# Nanobody side chains against a Uma2 family endonuclease

The target is a Uma2 family endonuclease from Chloroflexota, possibly one domain of it.

Target sequence: MIAEAVEPTNQVELTRHRFSVGEYLRIVEASLLGEDSRVELLWGEIVETSPIHVAHTSTLNQSVWLLTNILGKQVILGVQNPVQLDDKSLPQPDVAVLQFQNDFYKEQYPGSDDTLLLNEVADSSLRYDQRIRSKLYGAAGIADYWIVNLSARQIEVYREPQQDGYRTVTRYAPGESLLPLAITDVSLSASEILGMAA

Starting nanobody, the binder: QVQLVESGGGLVQPGGSLRLSCAASRSIAGDLLVGWYRQAPGKERESVASHILEGLKLYADSVKGRFTISRDNAKNTVYLQMNSLKPEDTAVYYCTTLEPDKPGLSWGQGTQVTVSS

Predicted starting complex, target first:
């Protein structure tokens, strides 16, 4: 059985060492890992993420613009910044809606308890966002996770986190409105988030 | 206190090849990464290549496809194979390693590489 022990099937399975966030950050500081590769740390594995294209970039810009205008000073938005979910997981979500904190997280990355909503814009990364990220975020207890699904032109809302992901998935189409779980006095237009007739 | 000693630098014409070696005074198999930096006259040091444990290899855009980092753990040696050399590759090249429990990189003394037409 020696051959099976050395035959991983993908990049995540090729690395046997489970990196801590501390080790990962030191590697990023000492190499080109953060500059030339889109990477993040999930369960101790360094994972390379999909390239970003124009559609993703424009939708992300619009999501940030909408969330800023609607949520205002109630929150802090982390845009493509790391969130530390445990000692071996440091994902880099497209948008993290964070509890307001006067120091703007100057001393530590925001964690699960600081995170009100995680929002991913999915183009080429849809399966990764639906399968890998949903399991990570659910296991970490992130109560509200949105995927802006560009190909299907809908927003997938994941709620009721559990060990292997989320128990509830609701899909919102253009023309519908949705609310962040933690901020119920605002309404967001699915059409506007998807970059359609505003 | 690991000591890193580079060798294999020298003068080479454009399009030529060099192989740099870096001998370590102890085993480096467990270090978080081994790498190569370079510093051209009047410029800041820049990372050229890194090898994270026995897995991921990273290269600066300017050297991708031309340079290859490798290691021989039995000899405690790190290599940088440099092909298709250009004048802009002229620099002092430094071997580096990152220990799991110590701050900062350990550095070698450097070896001069000069690519001259």
């Amino acid at each position: 059985m020696i051959a099976e022990a050395v035959e991983p099937t993908n990049q995540v399975e090729l690395t046997r060492h489970r990196f801590s966030v501390g080790e990962y950050l030191r590697i990023v500081e000492a190499s080109l890992l953060g500059e030339d590769s889109r990477v993040e740390l999930l369960w101790g594995e360094i994972v390379e993420t999909s390239p970003i294209h124009v559609a993703h970039t424009s939708t992300l810009n619009q999501s940030v613009w909408l969330l800023t205008n609607i949520l205002g000073k109630q929150v802090i938005l982390g845009v493509q910044n790391p969130v530390q979910l445990d000692d071996k997981s440091l994902p880099q979500p497209d948008v993290a809606v964070l509890q307001f904190q006067n120091d703007f997280y100057k001393e530590q990355y925001p964690g699960s308890d600081d995170t009100l909503l995680l929002n991913e814009v999915a183009d080429s990364s849809l399966r990764y966002d639906q399968r890998i990220r949903s399991k990570l975020y659910g296991a970490a207890g992130i109560a509200d996770y949105w995927i802006v699904n560009l190909s299907a032109r809908q927003i997938e809302v994941y709620r009721e986190p559990q060990q292997d992901g989320y128990r509830t998935v609701t899909r919102y189409a253009p023309g519908e409105s949705l609310l962040p779980l933690a901020i119920t006095d605002v309404s967001l237009s699915a059409s506007e988030i998807l970059g359609m007739a505003a | 206190q690991v000591q890193l000693v580079e060798s294999g630098g020298g003068l080479v014409q454009p399009g030529g090849s060099l192989r740099l070696s870096c001998a370590a005074s102890r085993s480096i198999a467990g270090d978080l990464l081994v790498g190569w930096y370079r510093q051209a006259p009047g410029k800041e040091r820049e990372s050229v290549a890194s090898h994270i444990l026995e897995g991921l290899k990273l290269y600066a855009d300017s050297v991708k496809g031309r340079f290859t980092i490798s290691r021989d753990n039995a000899k405690n040696t790190v290599y940088l194979q440099m092909n298709s050399l250009k004048p802009e590759d002229t620099a002092v090249y430094y071997c580096t390693t990152l220990e799991p429990d110590k701050p900062g990189l350990s550095w070698g003394q450097g070896t001069q590489v000069t690519v001259s037409s």

Nothing here has been tested at the bench: the structures and the effects of every swap are computed predictions. Residues are numbered sequentially along each chain, not by an antibody scheme.

## The CDR2 edge and the CDR3 loop

The first variant carries two swaps in the binder, leucine 56 to asparagine in CDR2 and proline 100 to aspartate in CDR3. The complex it forms with the target is likely looser than with the running best, which for now is the starting design. Before the change, binder Leu56 only grazes target Leu33, while the backbone of Pro100 hydrogen-bonds to Arg26 on a target helix. Afterwards, neither new residue can be placed reliably. A negative charge near Arg26 sounds attractive, yet the prediction shows no benefit. The two swaps came together, so the blame can't be divided. The starting design stays.

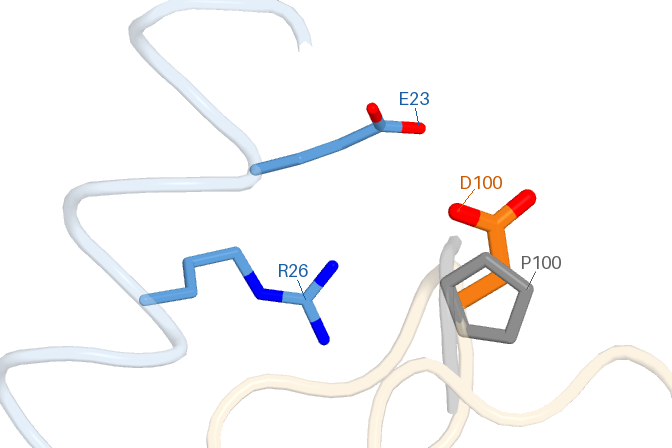
Close-up of proline 100 to aspartate, with the old side chain gray, the new one orange, and target residues Glu23 and Arg26 blue. These views use one predicted model apiece and draw its polar contacts as dashes; the discussion ignores those that don't recur across predictions.

Next, still in CDR3: leucine 98 to alanine. Predicted affinity after this swap stands far below that of the running best. Binder Leu98 packs against target Arg26 and Ile27, neighbors on the same helix. Alanine keeps the greasy character but has very little side chain to offer, and the model can't settle on a position for it. The likely reason is the lost bulk. Leu98 stays.

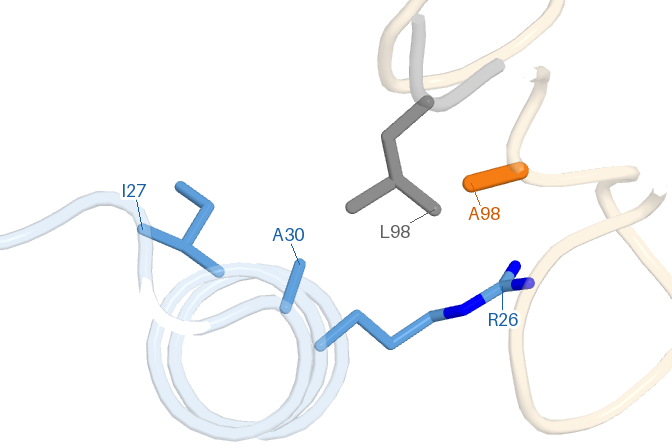
Close-up of leucine 98 to alanine, with target residues Arg26, Ile27 and Ala30.

## CDR1 and CDR2 around the helix and its neighboring loop

Leucine 33 to isoleucine, in CDR1. Predicted outcome of the swap: it strongly destabilizes the complex with the target. Binder Leu33 packs on Ile27 and Ala30 of the target helix. Isoleucine is just as greasy and the same size, but it branches closer to the backbone, and its placement comes out uncertain. Shape, rather than greasiness, is the probable issue. Leu33 is retained.

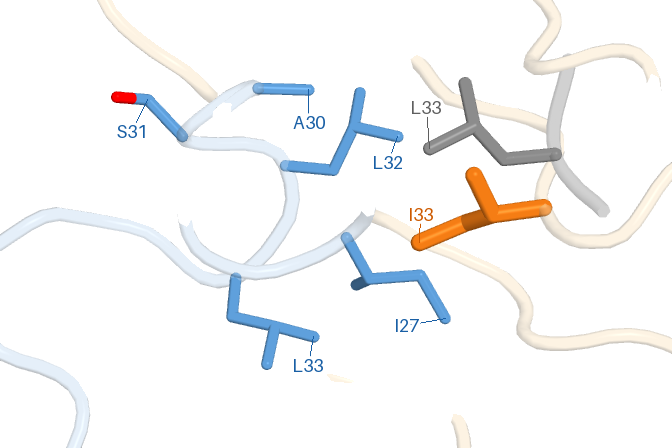
Close-up of leucine 33 to isoleucine, with target residues Ile27, Ala30, Ser31, Leu32 and Leu33.

Entry — glutamate 54 to asparagine plus leucine 58 to isoleucine, binder against the target: a large predicted improvement on the running best. Both positions are in CDR2. Glu54 makes no steady contact with the target, whereas Asn54 packs on Phe19, in a target loop. Leu58 packs on target Leu33, and Ile58 reaches both Leu32 and Leu33. Trading a charged side chain for a neutral one beside an aromatic ring plausibly helps, but this variant alone can't separate the two swaps. Both are carried forward, so the running best now has Asn54 and Ile58.

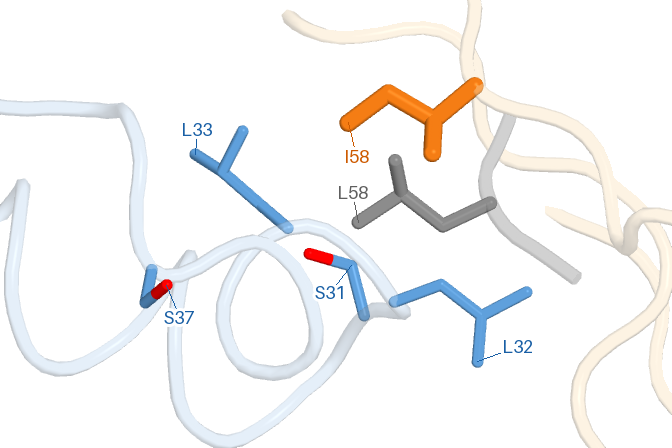
Close-up of leucine 58 to isoleucine, with target residues Ser31, Leu32, Leu33 and Ser37.

With leucine 32 to asparagine introduced in CDR1, the predicted affinity of the binder for the target falls sharply. Binder Leu32 packs on target Glu23 and Ile27. Asparagine is polar and a poor partner for the greasy Ile27, which may explain the drop, though the model offers no dependable position for it. The running best keeps Leu32.

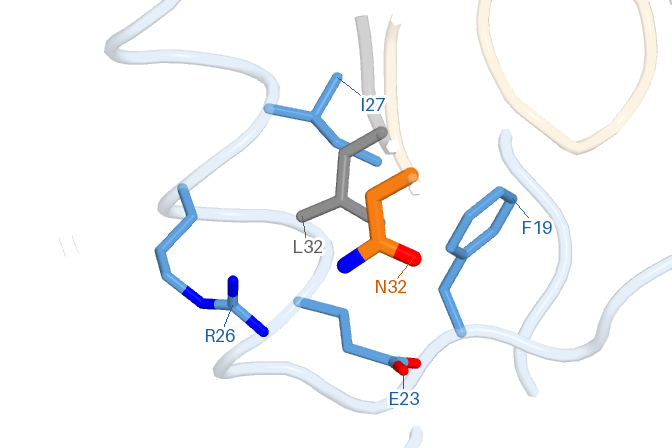
Close-up of leucine 32 to asparagine, with target residues Phe19, Glu23, Arg26 and Ile27.

Back to CDR2, with asparagine 54 to phenylalanine. The complex formed by the target and this variant is likely looser than with the running best. Asn54 packs on target Phe19; Phe54 packs on Arg16 and His17 instead. Binder Ile52 also picks up target Leu33, so the contacts are not all losses. My inference is that the bulkier ring gives up the Phe19 contact without getting equal value elsewhere. Asn54 remains.

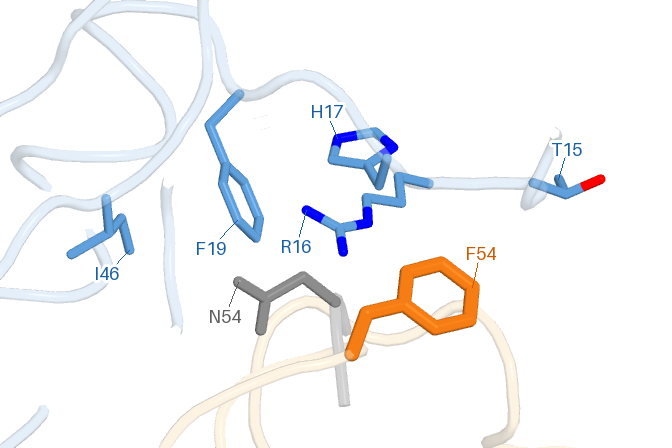
Close-up of asparagine 54 to phenylalanine, with target residues Thr15, Arg16, His17, Phe19 and Ile46.

## CDR3 against the helix

Predicted affinity after leucine 105 to isoleucine stands above that of the running best. Before and after, residue 105 packs on target Ala30, near the end of the CDR3 stretch that meets the helix. What changes is next door: the backbone of binder Gly104 now hydrogen-bonds to target Arg26. That extra bond may account for the gain. The swap is carried forward, and the running best now has Asn54, Ile58 and Ile105.

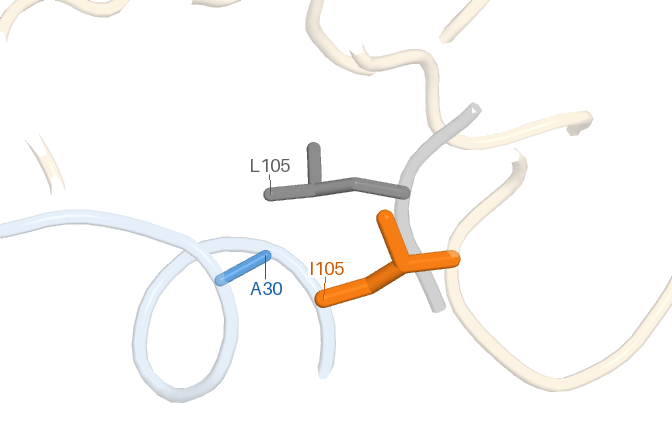
Close-up of leucine 105 to isoleucine, with target residue Ala30.

Leucine 98 to arginine returns to a position already seen with alanine. Predicted outcome: it strongly destabilizes the complex with the target. In the running best, Leu98 packs on target Arg26, Ile27 and Ala30. Arginine has plenty of length but brings a positive charge toward Arg26, which is also positive, and its pose is not reliable. Like alanine, it lacks leucine's greasy bulk, a likely common cause. Leu98 stays put.

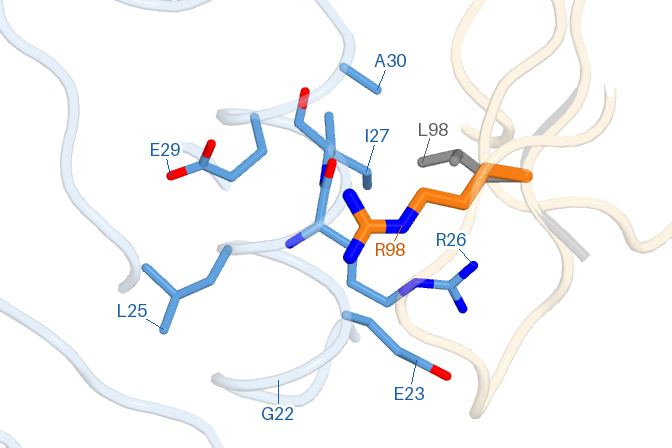
Close-up of leucine 98 to arginine, the variant laid onto the earlier design's pose, with target residues including Glu23, Arg26, Ile27 and Ala30.

## CDR1 and CDR2 again, on the greasy patch

Entry — leucine 33 to isoleucine plus isoleucine 52 to proline, binder against the target: a large predicted regression from the running best. Beforehand, binder Leu33 packs on target Ile27, and Ile52 packs on Phe19 and Ile27. Neither replacement gets a trustworthy placement. The swap at 33 already did badly alone in the starting design, so it may be enough to explain this result; what proline adds is unknown. Neither swap is kept.

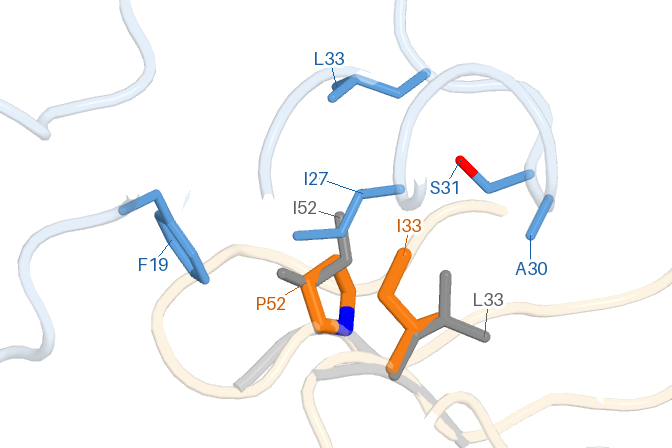
Close-up of leucine 33 to isoleucine and isoleucine 52 to proline, the variant laid onto the earlier design's pose, with target residues Phe19, Ile27, Ala30, Ser31 and Leu33.

With leucine 53 to phenylalanine and glycine 55 to serine introduced in CDR2, the predicted affinity of the binder for the target falls. Phe53 packs on target His17 and Phe19, just as Leu53 does. Gly55 has no steady contact, and Ser55 merely brushes target Glu4. The visible loss is at Asn54, which no longer packs on Phe19. That may be the cost, but the swaps can't be told apart. The running best is unchanged.

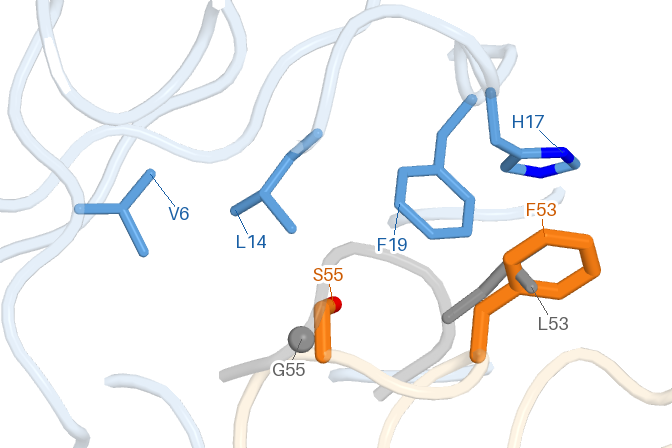
Close-up of leucine 53 to phenylalanine and glycine 55 to serine, with target residues Val6, Leu14, His17 and Phe19.

Now asparagine 54 to tryptophan with glycine 55 to threonine. The complex formed by the target and this variant is likely looser than with the running best. Trp54 makes only slight contact with target Thr15, having given up Phe19, and Thr55 finds nothing steady. Binder Leu32 loses its contact with Phe19 too. Tryptophan's size is a plausible culprit, though threonine's share is unresolved. Asn54 and Gly55 stay.

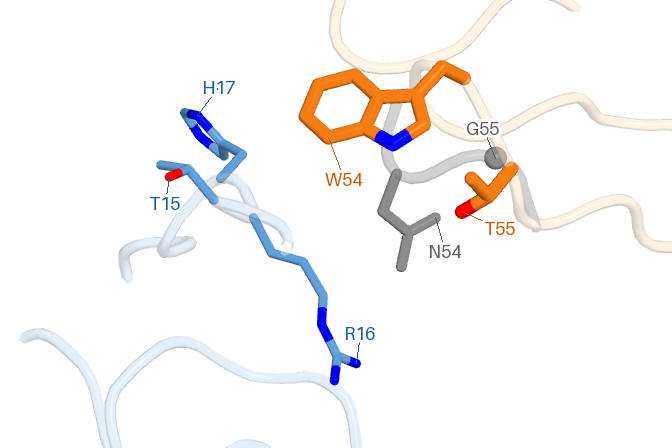
Close-up of asparagine 54 to tryptophan and glycine 55 to threonine, the old binder laid onto the new pose, with target residues Thr15, Arg16 and His17.

Isoleucine 58 to leucine puts the starting residue back. Predicted affinity after the swap stands about level with that of the running best. Ile58 packs on target Leu32 and Leu33; Leu58 keeps only Leu33. Both side chains are greasy and equal in size, which probably explains the small effect. It also hints that Asn54 mattered more in the earlier paired gain, although Ile105 has since changed the background. Ile58 stays in the running best.

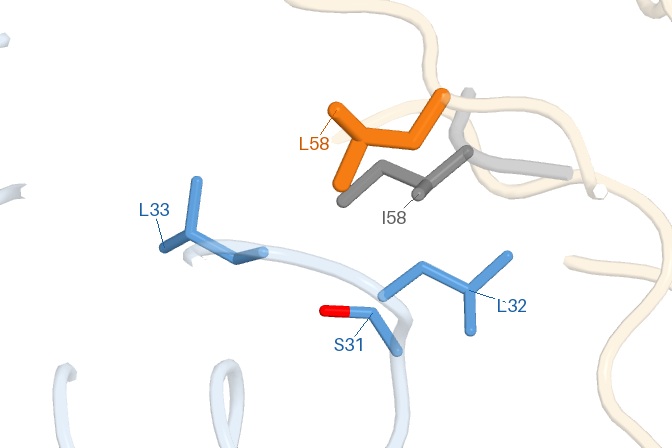
Close-up of isoleucine 58 to leucine, with target residues Ser31, Leu32 and Leu33.

Leucine 33 to tyrosine is paired with lysine 102 to asparagine in CDR3. Predicted outcome: the pair strongly destabilizes the complex with the target. The binder shifts on the target. Tyr33's side chain hydrogen-bonds to the backbone of target Leu32 and packs on Leu32 and Leu33, but the packing on Ile27 is gone, both from 33 and from binder Ile52, which moves to Ile46. Residue 102 keeps its backbone hydrogen bond to Arg26. New contacts appear as others vanish, so the tally doesn't explain the size of the drop; leaving Ile27 may contribute. Neither swap is kept.

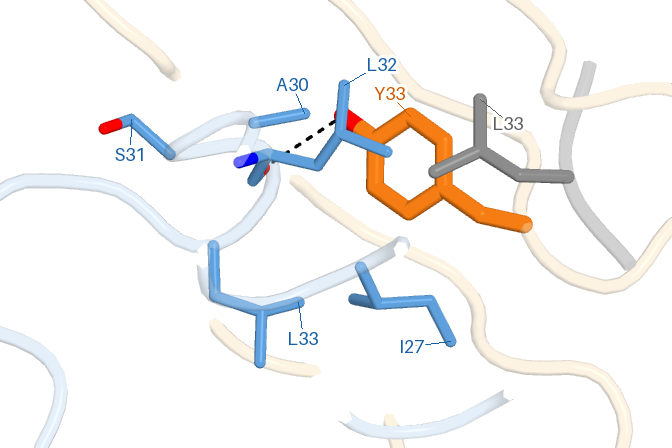
Close-up of leucine 33 to tyrosine, with target residues Ile27, Ala30, Ser31, Leu32 and Leu33.

Entry — asparagine 54 to leucine, binder against the target: a predicted regression from the running best. Leu54 packs on target Arg16 and His17 rather than Phe19, and binder Ile52 loses Phe19 as well. As with phenylalanine at this position, the likely cost is the lost Phe19 packing. Asn54 holds its place.

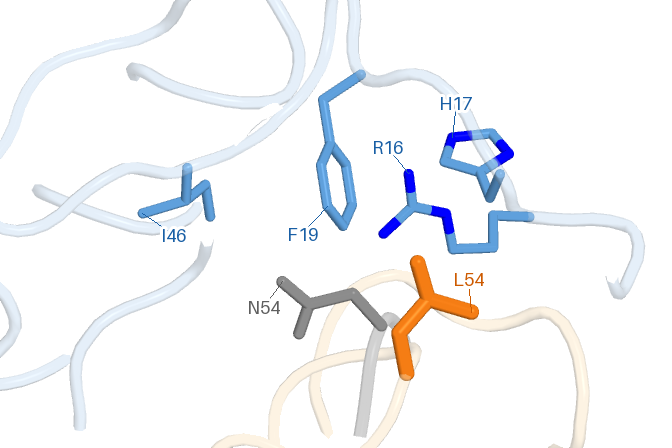
Close-up of asparagine 54 to leucine, with target residues Arg16, His17, Phe19 and Ile46.

With isoleucine 52 to tyrosine introduced, the predicted affinity of the binder for the target falls sharply. Ile52 packs on target Phe19 and Ile27. Tyrosine could in principle stack on Phe19, but it is larger and carries a polar group, which may suit this greasy spot poorly. Its modelled position is too uncertain to say more. Ile52 stays.

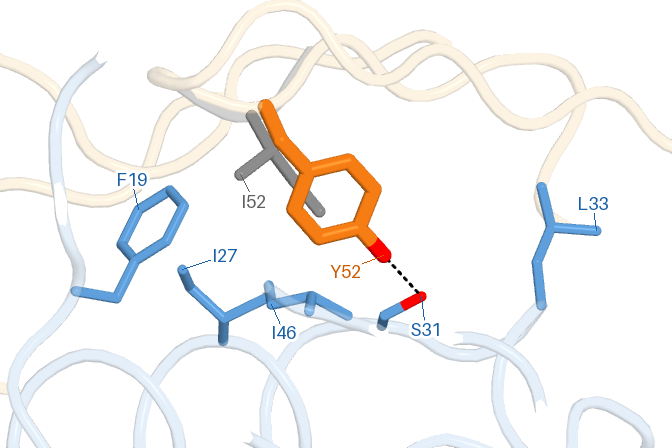
Close-up of isoleucine 52 to tyrosine, with target residues Phe19, Ile27, Ser31, Leu33 and Ile46.

## The overall best and what this target wants

The overall best is the starting nanobody with asparagine 54, isoleucine 58 and isoleucine 105. It is predicted to be far better than the start, and confidence in its modelled interface is moderate.

Final design: QVQLVESGGGLVQPGGSLRLSCAASRSIAGDLLVGWYRQAPGKERESVASHILNGLKIYADSVKGRFTISRDNAKNTVYLQMNSLKPEDTAVYYCTTLEPDKPGISWGQGTQVTVSS

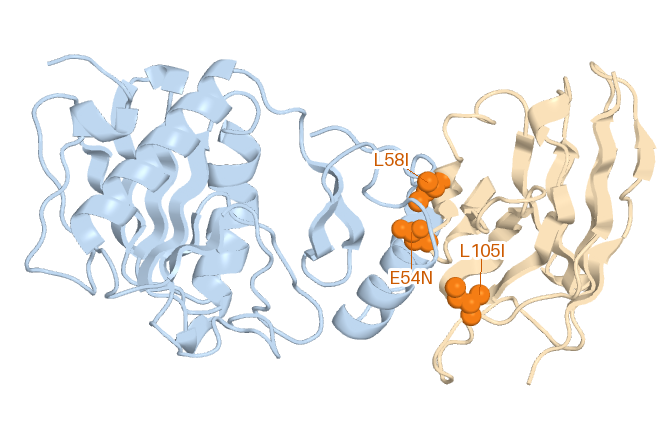
The whole final complex, with the target pale blue, the binder pale orange, and the side chains that differ from the start shown as orange spheres.

The predictions favor a greasy core on the binder, set against target Phe19, Ile27 and Ala30. Leucine is favored at 32, 33 and 98: asparagine at 32, isoleucine at 33, and alanine or arginine at 98 all look much worse. Keep isoleucine at 52; tyrosine does badly there, while proline was tried only alongside a harmful swap at 33.

At 54, they favor a small, neutral, polar asparagine on Phe19 over larger phenylalanine, leucine or, in a paired variant, tryptophan. Position 58 accepts isoleucine or leucine, and 105 modestly favors isoleucine. Leu53 is best left alone, though its only test was paired.

Around target Arg26, the CDR3 backbone does the work, with hydrogen bonds from Glu99, Lys102 and Gly104, so avoid disturbing that loop. Binder Lys64 also forms a modelled salt bridge with target Asp36, while binder Asp61 sits near the same residue with a like charge. Neither was varied, so their worth remains open.